# A nanobody against a bacterial GNAT family acetyltransferase

An aspartate near the N terminus of the target, a bacterial GNAT family acetyltransferase, sits where two loops of the starting nanobody, CDR2 and CDR3, converge. All structures and binding outcomes here are a model's predictions, not measurements.

Target sequence: MLTRADFLSLNFVAKEDFTGSYKGMRFMLHKEVAEEEKKLKVYVWGEPFCFDATPDDQKLSELFAFSEEGLAQAIDWMNERYVLVHSREESTRD

Starting nanobody: QVQLQESGGGLVQAGGSLRLSCAASGHTSSINIMGWFRQAPGKEREFVGAINLRRGVISYADSVKDRFTISRDNAKNTVYLEMNNLKPEDTAVYYCAAAKSSIMSDFTPENIDYWGQGTQVTVSS

Co-folded model of the target and the binder:
């Protein structure tokens, strides 16, 4: 499962997108600013394609508060979605 | 001590691909994160991407997120950087880096425990 230690700081995400992968699941953390409020937009999808090459209907996304509390909720959400999106070809981690 | 050896650099035309390797030797059981930085002439060393060797989490810089892929050998002591759709802006010396810390936000030049010697990647237009 993903944990807080697996992620870069919110200061990093405030400056640029944070993209990564975990065992067949790809993810992107994005700072979204709407109506003067910062939000943490999180996307998850399955390997093997990058964000742009993956059809939108194959990605899941959700908004969270741009805070450590919001990031903790985002991590829980990503872990709950893992079984839905991860690629089988990346599941042989042992 | 840990030694890091990069290989796979070279000259390639724009749009091409290269695969860099970083082999770790010595006391490698102390290493939790391995990854790549790059340095273009006149610029500072820039994060490219990293993998947590125990947890399998991989992170990428925004500039390479759709074109570069990090992977590792099942033997666990070698990390790869697969670079696709290369652009002249990717021209740099690429450095393998390793850290004892397991915290991804600590993977910065100031906190890196071991550096490789670097391998040159040159992308011609």
């Amino acid at each position: 499962m993903l944990t807080r230690a697996d992620f870069l700081s919110l200061n990093f995400v405030a400056k640029e997108d944070f993209t990564g992968s975990y065992k067949g699941m790809r993810f992107m953390l994005h700072k979204e600013v709407a109506e003067e409020e910062k939000k943490l937009k999180v996307y998850v999808w399955g390997e093997p394609f990058c964000f742009d090459a993956t059809p939108d209907d194959q990605k899941l996304s959700e908004l969270f508060a741009f805070s450590e509390e919001g990031l903790a909720q985002a991590i829980d959400w990503m872990n709950e979605r893992y079984v839905l999106v991860h690629s089988r070809e990346e599941s042989t981690r042992d | 001590q840990v030694q890091l050896q990069e290989s796979g650099g070279g000259l390639v035309q724009a749009g091409g691909s290269l695969r860099l390797s970083c082999a770790a030797s010595g006391h490698t059981s102390s290493i939790n994160i391995m990854g790549w930085f790059r340095q273009a002439p006149g610029k500072e060393r820039e994060f490219v991407g990293a993998i947590n060797l125990r947890r399998g989490v991989i992170s990428y810089a925004d500039s390479v997120k759709d074109r570069f892929t990090i992977s590792r050998d099942n033997a666990k002591n070698t990390v790869y950087l697969e670079m696709n759709n290369l652009k002249p802006e990717d021209t740099a010396v690429y450095y393998c880096a390793a850290a004892k810390s397991s915290i991804m936000s600590d993977f910065t030049p100031e906190n890196i425990d071991y550096w490789g010697q670097g391998t040159q990647v040159t992308v011609s237009s």

Numbering runs sequentially along each chain, without an antibody scheme. The aspartate, target Asp6, forms a salt bridge with binder Arg55 and touches binder Val57 and Met104. Nearby, binder Ile58 and Tyr60 pair backbone to backbone with Ser21 and Thr19 of a target strand. Each mutant is made from, and compared with, the best design so far.

## CDR3 and the target's N-terminal segment

Changing binder Ile103 to Phe decreases predicted affinity. Isoleucine rests against target Ala5, but the mutant cannot be placed reliably, so no new contacts explain the loss. Ile103 stays.

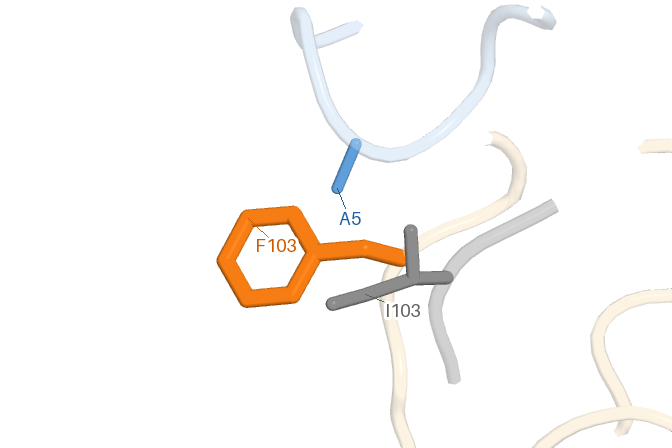
Binder Ile103 to Phe beside target Ala5, with the old side chain gray, the new one orange and the target blue. In every panel, a dashed line is a polar contact in that particular model; the text follows the consensus of the predictions, so the two can differ.

With binder Ser105 to Ile, the modelled interface deteriorates. Serine lies against target Leu8, which might seem a natural partner for isoleucine, yet the model finds no convincing arrangement. Branching next to the backbone may be awkward here, and the substitution is dropped.

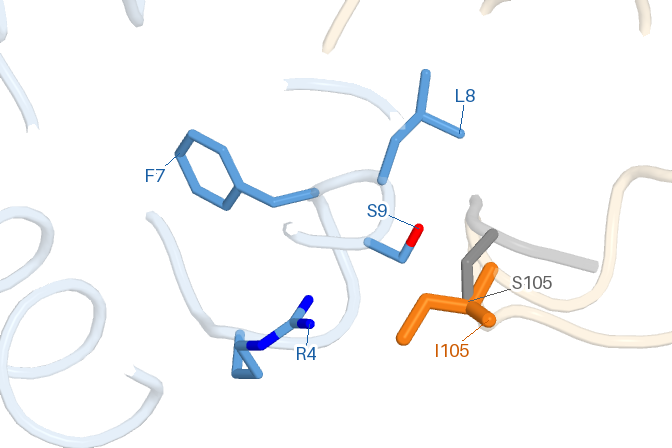
Binder Ser105 to Ile near target Arg4, Phe7, Leu8 and Ser9.

The next mutant combines binder Ile58 to Phe, Ile103 to Thr and Ser105 to Ala, and predicted affinity increases greatly. Position 58 keeps its backbone bond to target Ser21, while Thr103 only grazes target Ala5. Ala105 trades contact with target Leu8 for Ser9 and gains a backbone hydrogen bond to target Phe7, perhaps because a small side chain lets the backbones approach.

Binder Asp62 also gains a backbone bond to target Asp17, which loses its salt bridge to binder Lys65. This mutant alone cannot apportion the credit, and all three substitutions are carried forward.

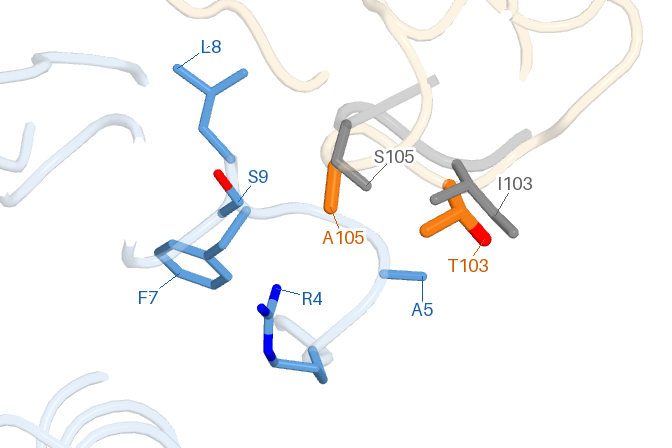
Binder Ser105 to Ala and Ile103 to Thr near target Ala5, Phe7, Leu8 and Ser9.

Binder Gly56 to Leu, Ser102 to Ala and Ala105 to Gly together leave predicted affinity about the same. Positions 56 and 102 hardly reach the target before or after. Gly105 loses contact with target Ser9 but keeps the backbone bond to Phe7, suggesting that this bond matters more than alanine's methyl group. None is adopted.

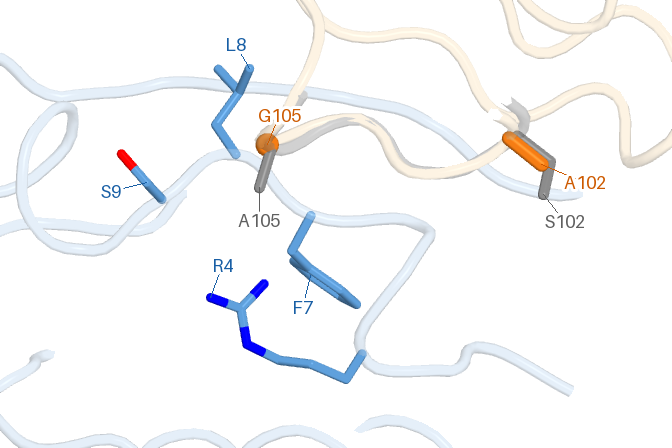
Binder Ala105 to Gly and Ser102 to Ala near target Arg4, Phe7, Leu8 and Ser9.

## The strand pairing and the neighboring helix

In CDR2, binder Ser59 to Tyr is predicted to destabilize the complex severely. Serine touches target Phe18, whereas the mutant has no dependable placement. Tyrosine's long, rigid, hydroxyl-tipped side chain may not fit the space, and Ser59 remains.

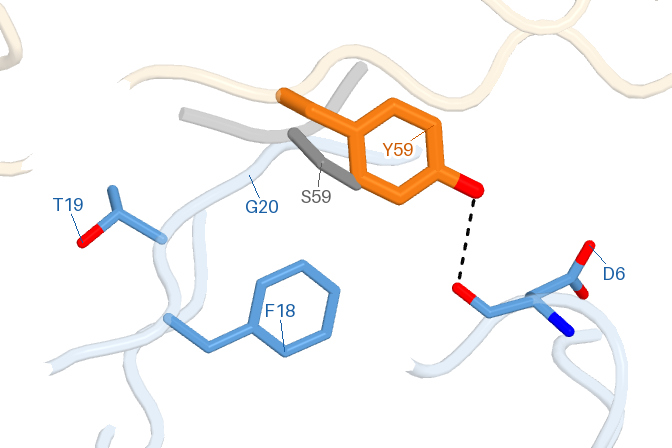
Binder Ser59 to Tyr near target Asp6, Phe18, Thr19 and Gly20.

The modelled interface holds roughly steady when binder Thr103 changes to Trp. The indole reaches target Arg4 and Ala5 in the helix, and binder Val57 picks up target Leu2. Position 103 can evidently hold a large ring in this design, but added contact brings no clear benefit, so Thr103 stays.

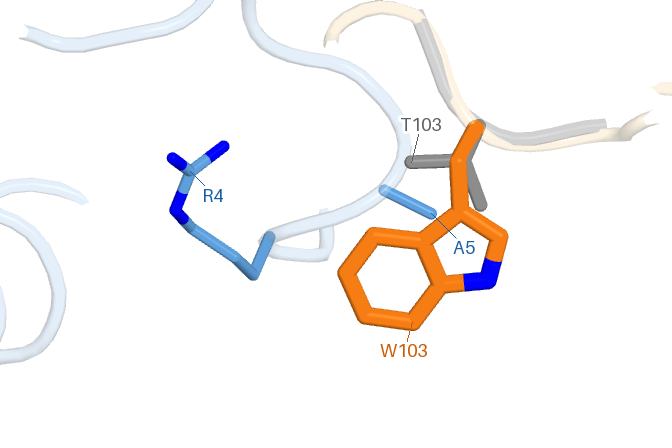
Binder Thr103 to Trp beside target Arg4 and Ala5.

Reverting binder Phe58 to Ile makes the design less likely to bind, by the model. The backbone bond to target Ser21 survives. However, target Asp17 loses its backbone bond to binder Asp62 and regains the salt bridge to binder Lys65, while binder Ala105 touches target Leu8. This isolates a contribution from Phe58, which is kept. Its ring may act indirectly, through how the nanobody sits along the strand.

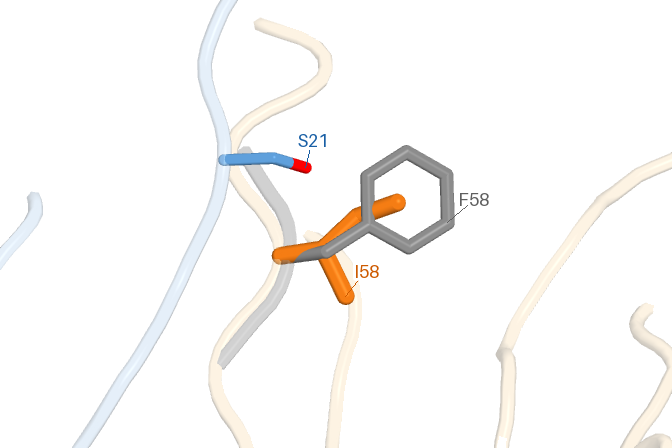
Binder Phe58 to Ile beside target Ser21.

Binder Val57 to Thr decreases predicted affinity sharply. Valine nestles against target Asp6 and Tyr22, and the mutant yields no trustworthy complex. Threonine has nearly the same shape, with a hydroxyl replacing one methyl, so this spot probably needs a nonpolar surface. Val57 is retained.

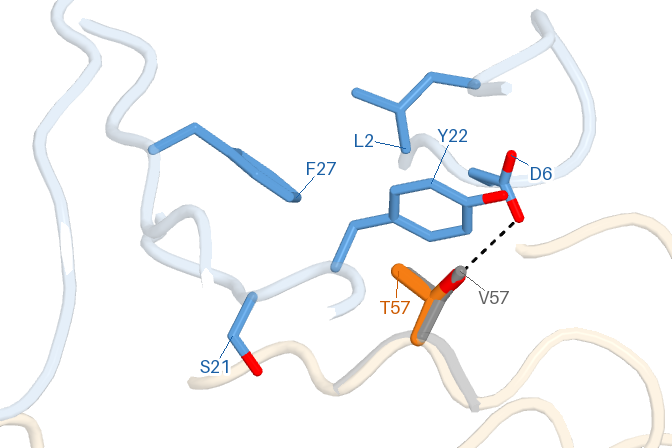
Binder Val57 to Thr near target Leu2, Asp6, Tyr22 and Phe27.

## Around target Asp6

Binder Arg55 to Lys, Phe58 to Tyr and Ala105 to Phe are together predicted to destabilize the complex. Lysine preserves the salt bridge to target Asp6 and the hydrogen bond to Met1. Positions 58 and 105 keep their backbone bonds, and Phe105 adds contact with target Arg4 and Leu8. Target Asp17 again exchanges its backbone bond to binder Asp62 for the salt bridge to binder Lys65, possibly signalling a less favorable seating. No single substitution can be blamed, and all are dropped.

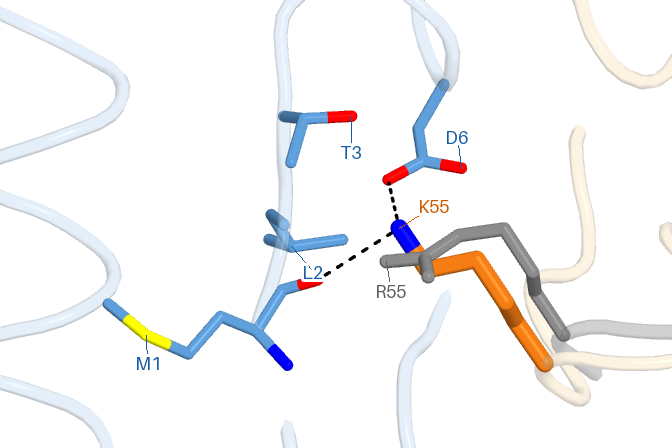
Binder Arg55 to Lys near target Met1, Leu2, Thr3 and Asp6.

With binder Arg55 to Ser, the modelled interface improves. The salt bridge to target Asp6 and the bond to Met1 disappear, and binder Ser55 and Asn52 both hydrogen-bond to Asp6 instead. Binder Val57 also reaches target Leu2 and Phe27. Short polar groups may satisfy the carboxylate without the cost of ordering a long, flexible arginine. Ser55 joins the best design so far.

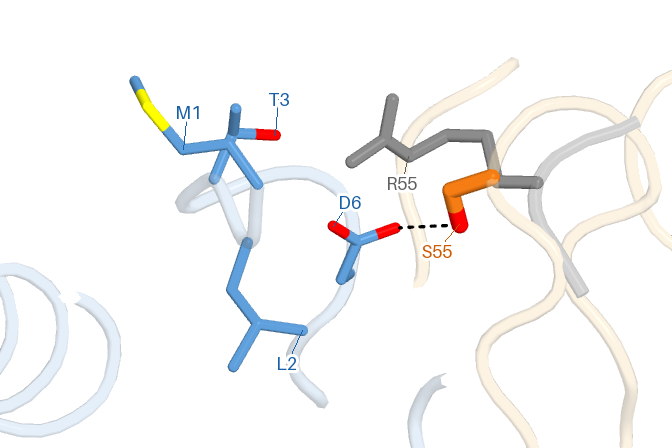
Binder Arg55 to Ser near target Met1, Leu2, Thr3 and Asp6.

A mutant with binder Ser55 to Arg, Thr103 to Ser and Met104 to Arg is far less likely to bind, by the model. Arg55 restores its salt bridge, but binder Asn52 releases target Asp6, while position 103 stays peripheral. Arg104 keeps the backbone bond to target Ala5 but loses methionine's packing against Ala5 and Phe7. Binder Phe47 also leaves target Leu8 and Phe12. Charge probably suits this nonpolar patch poorly, although the reversion at 55 likely contributes too. None is kept.

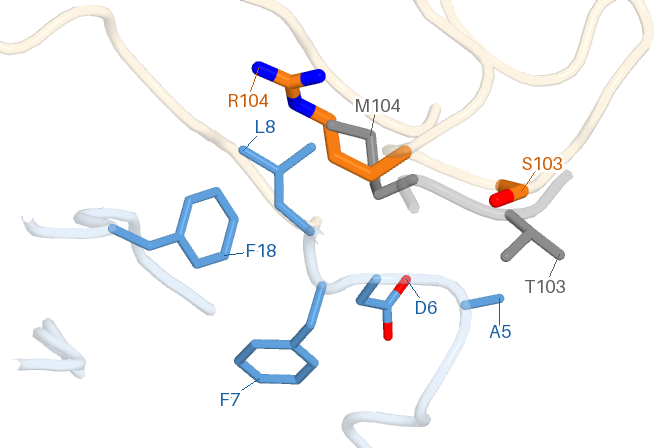
Binder Met104 to Arg and Thr103 to Ser near target Ala5, Asp6, Phe7 and Leu8.

## CDR2 and the target's aromatic residues

Predicted affinity decreases steeply with binder Phe58 to Ile, Ser102 to Pro and Asp113 to Asn. Position 58 still bonds to target Ser21, 102 only brushes target Ala5, and 113 has no consistent target contact. Packing is lost between binder Asp62 and target Asp17, and between binder Met104 and target Ala5. Ile58 is already unfavorable alone, and the other substitutions may reshape CDR3, but the contacts do not explain so large a loss. The mutant is set aside.

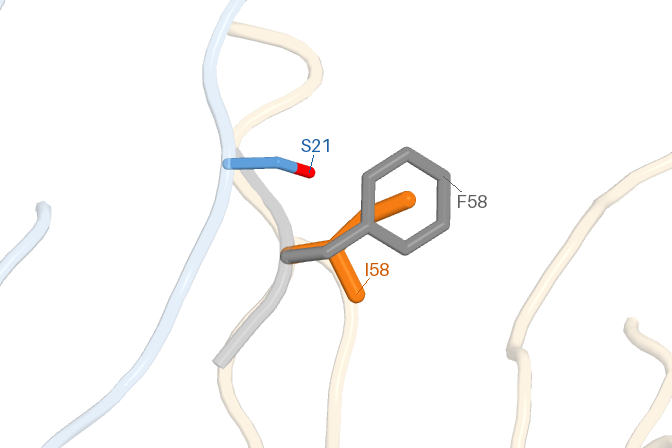
Binder Phe58 to Ile next to target Ser21.

When binder Val57 changes to Gly, the modelled interface deteriorates badly. Valine contacts target Leu2, Asp6, Tyr22 and Phe27, and without it the model cannot settle on a complex. Glycine probably leaves a gap and loosens the backbone. Alongside the threonine result, this argues for nonpolar filling, and Val57 stays.

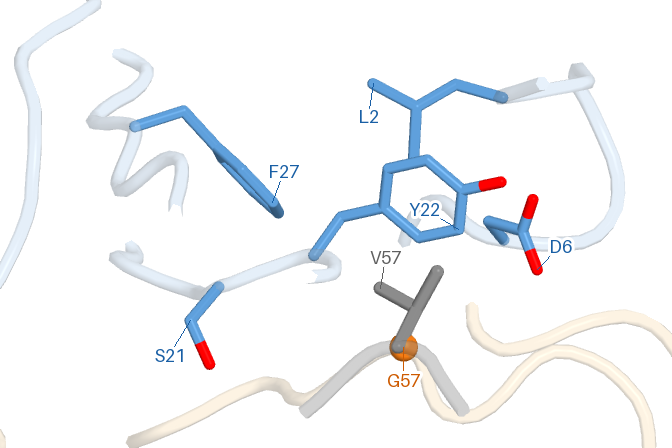
Binder Val57 to Gly, laid onto the earlier design's pose, near target Leu2, Asp6, Tyr22 and Phe27.

Binder Ser59 to Leu is predicted to stabilize the complex. Where serine touches only target Phe18, leucine reaches Phe7, Leu8, Phe18 and Phe27. Its neighbors yield some ground: binder Val57 leaves target Leu2 and Phe27, and binder Met104 leaves target Leu8. Leucine seems to fit this hydrophobic cluster in a way the longer, stiffer tyrosine cannot, and it is carried forward.

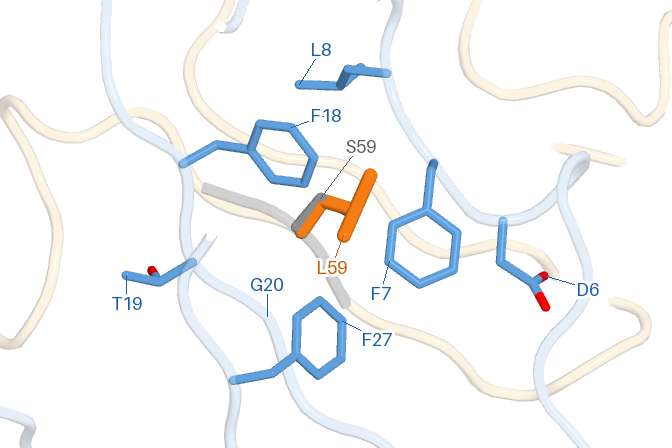
Binder Ser59 to Leu among target Phe7, Leu8, Phe18 and Phe27.

## The polar rim

Combining binder Asn52 to Trp, Ser55 to Lys and Phe58 to Gln greatly decreases predicted affinity. Trp52 lies against target Ala5 and Asp6, Lys55 forms a salt bridge to that aspartate, and Gln58 keeps the backbone bond to target Ser21. Losing the two short hydrogen-bond donors, the ring at 58, or both may be responsible. All three substitutions are discarded.

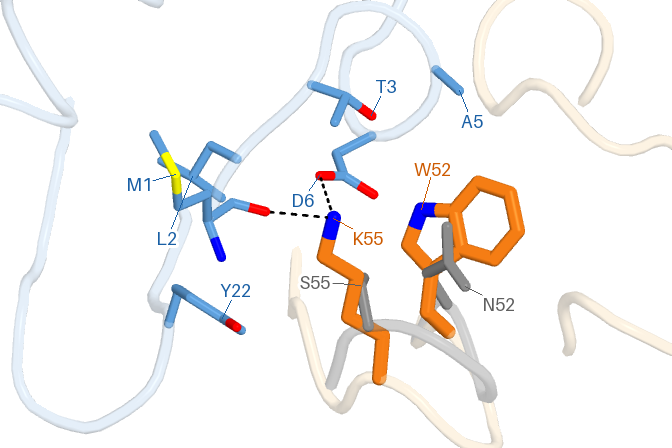
Binder Ser55 to Lys and Asn52 to Trp near target Met1, Ala5, Asp6 and Tyr22.

Binder Ser55 to Asn, Phe58 to Tyr and Ala105 to Asp make binding less likely, by the model. Positions 55 and 58 keep their hydrogen bonds. Asp105 gains a salt bridge to target Arg4 and a bond to the backbone of Ser9, but loses the backbone pairing with target Phe7. Binder Met104 also loses its packing against target Ala5. The new polar contacts may not repay these losses, though no substitution is isolated, and none is adopted.

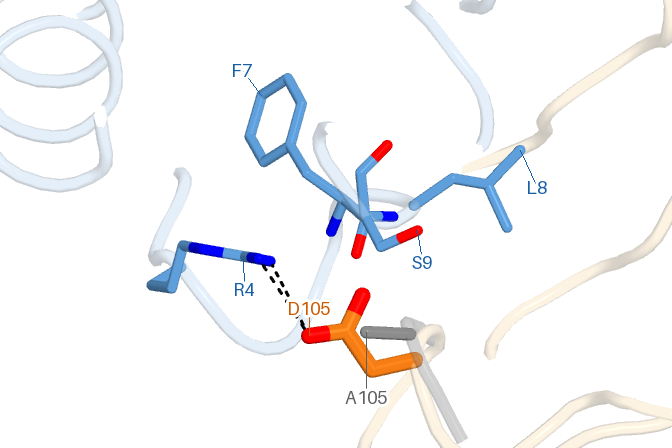
Binder Ala105 to Asp near target Arg4, Phe7, Leu8 and Ser9.

## The whole interface

The best design overall carries Arg55 to Ser, Ile58 to Phe, Ser59 to Leu, Ile103 to Thr and Ser105 to Ala. Its interface is modelled with confidence, and its predicted affinity is far above that of the start.

Final nanobody: QVQLQESGGGLVQAGGSLRLSCAASGHTSSINIMGWFRQAPGKEREFVGAINLRSGVFLYADSVKDRFTISRDNAKNTVYLEMNNLKPEDTAVYYCAAAKSSTMADFTPENIDYWGQGTQVTVSS

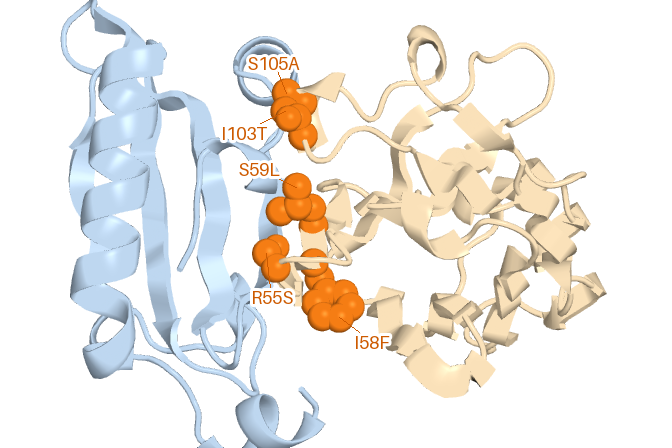
The final complex, with the target pale blue, the binder pale orange and side chains that differ from the start as orange spheres.

The predictions favor a binder anchored by two stretches of backbone pairing: binder 58, 60 and 62 with target Ser21, Thr19 and Asp17, and binder 104 and 105 with target Ala5 and Phe7. They also favor well-fitted nonpolar side chains on the binder: valine at 57, leucine at 59 and probably methionine at 104, supported by framework Phe47. Phenylalanine is preferred to isoleucine at 58, and alanine or glycine appears to suit 105. For target Asp6, the model prefers short, neutral donors, binder Asn52 and Ser55, to an arginine salt bridge.

On the binder, the predictions argue against threonine or glycine at 57, tyrosine at 59, isoleucine at 105 and, less certainly, charge at 104 or 105. Extra bulk at 103 earns nothing. Added contacts appear most useful when they fill the target's hydrophobic cluster and leave the backbone pairing intact.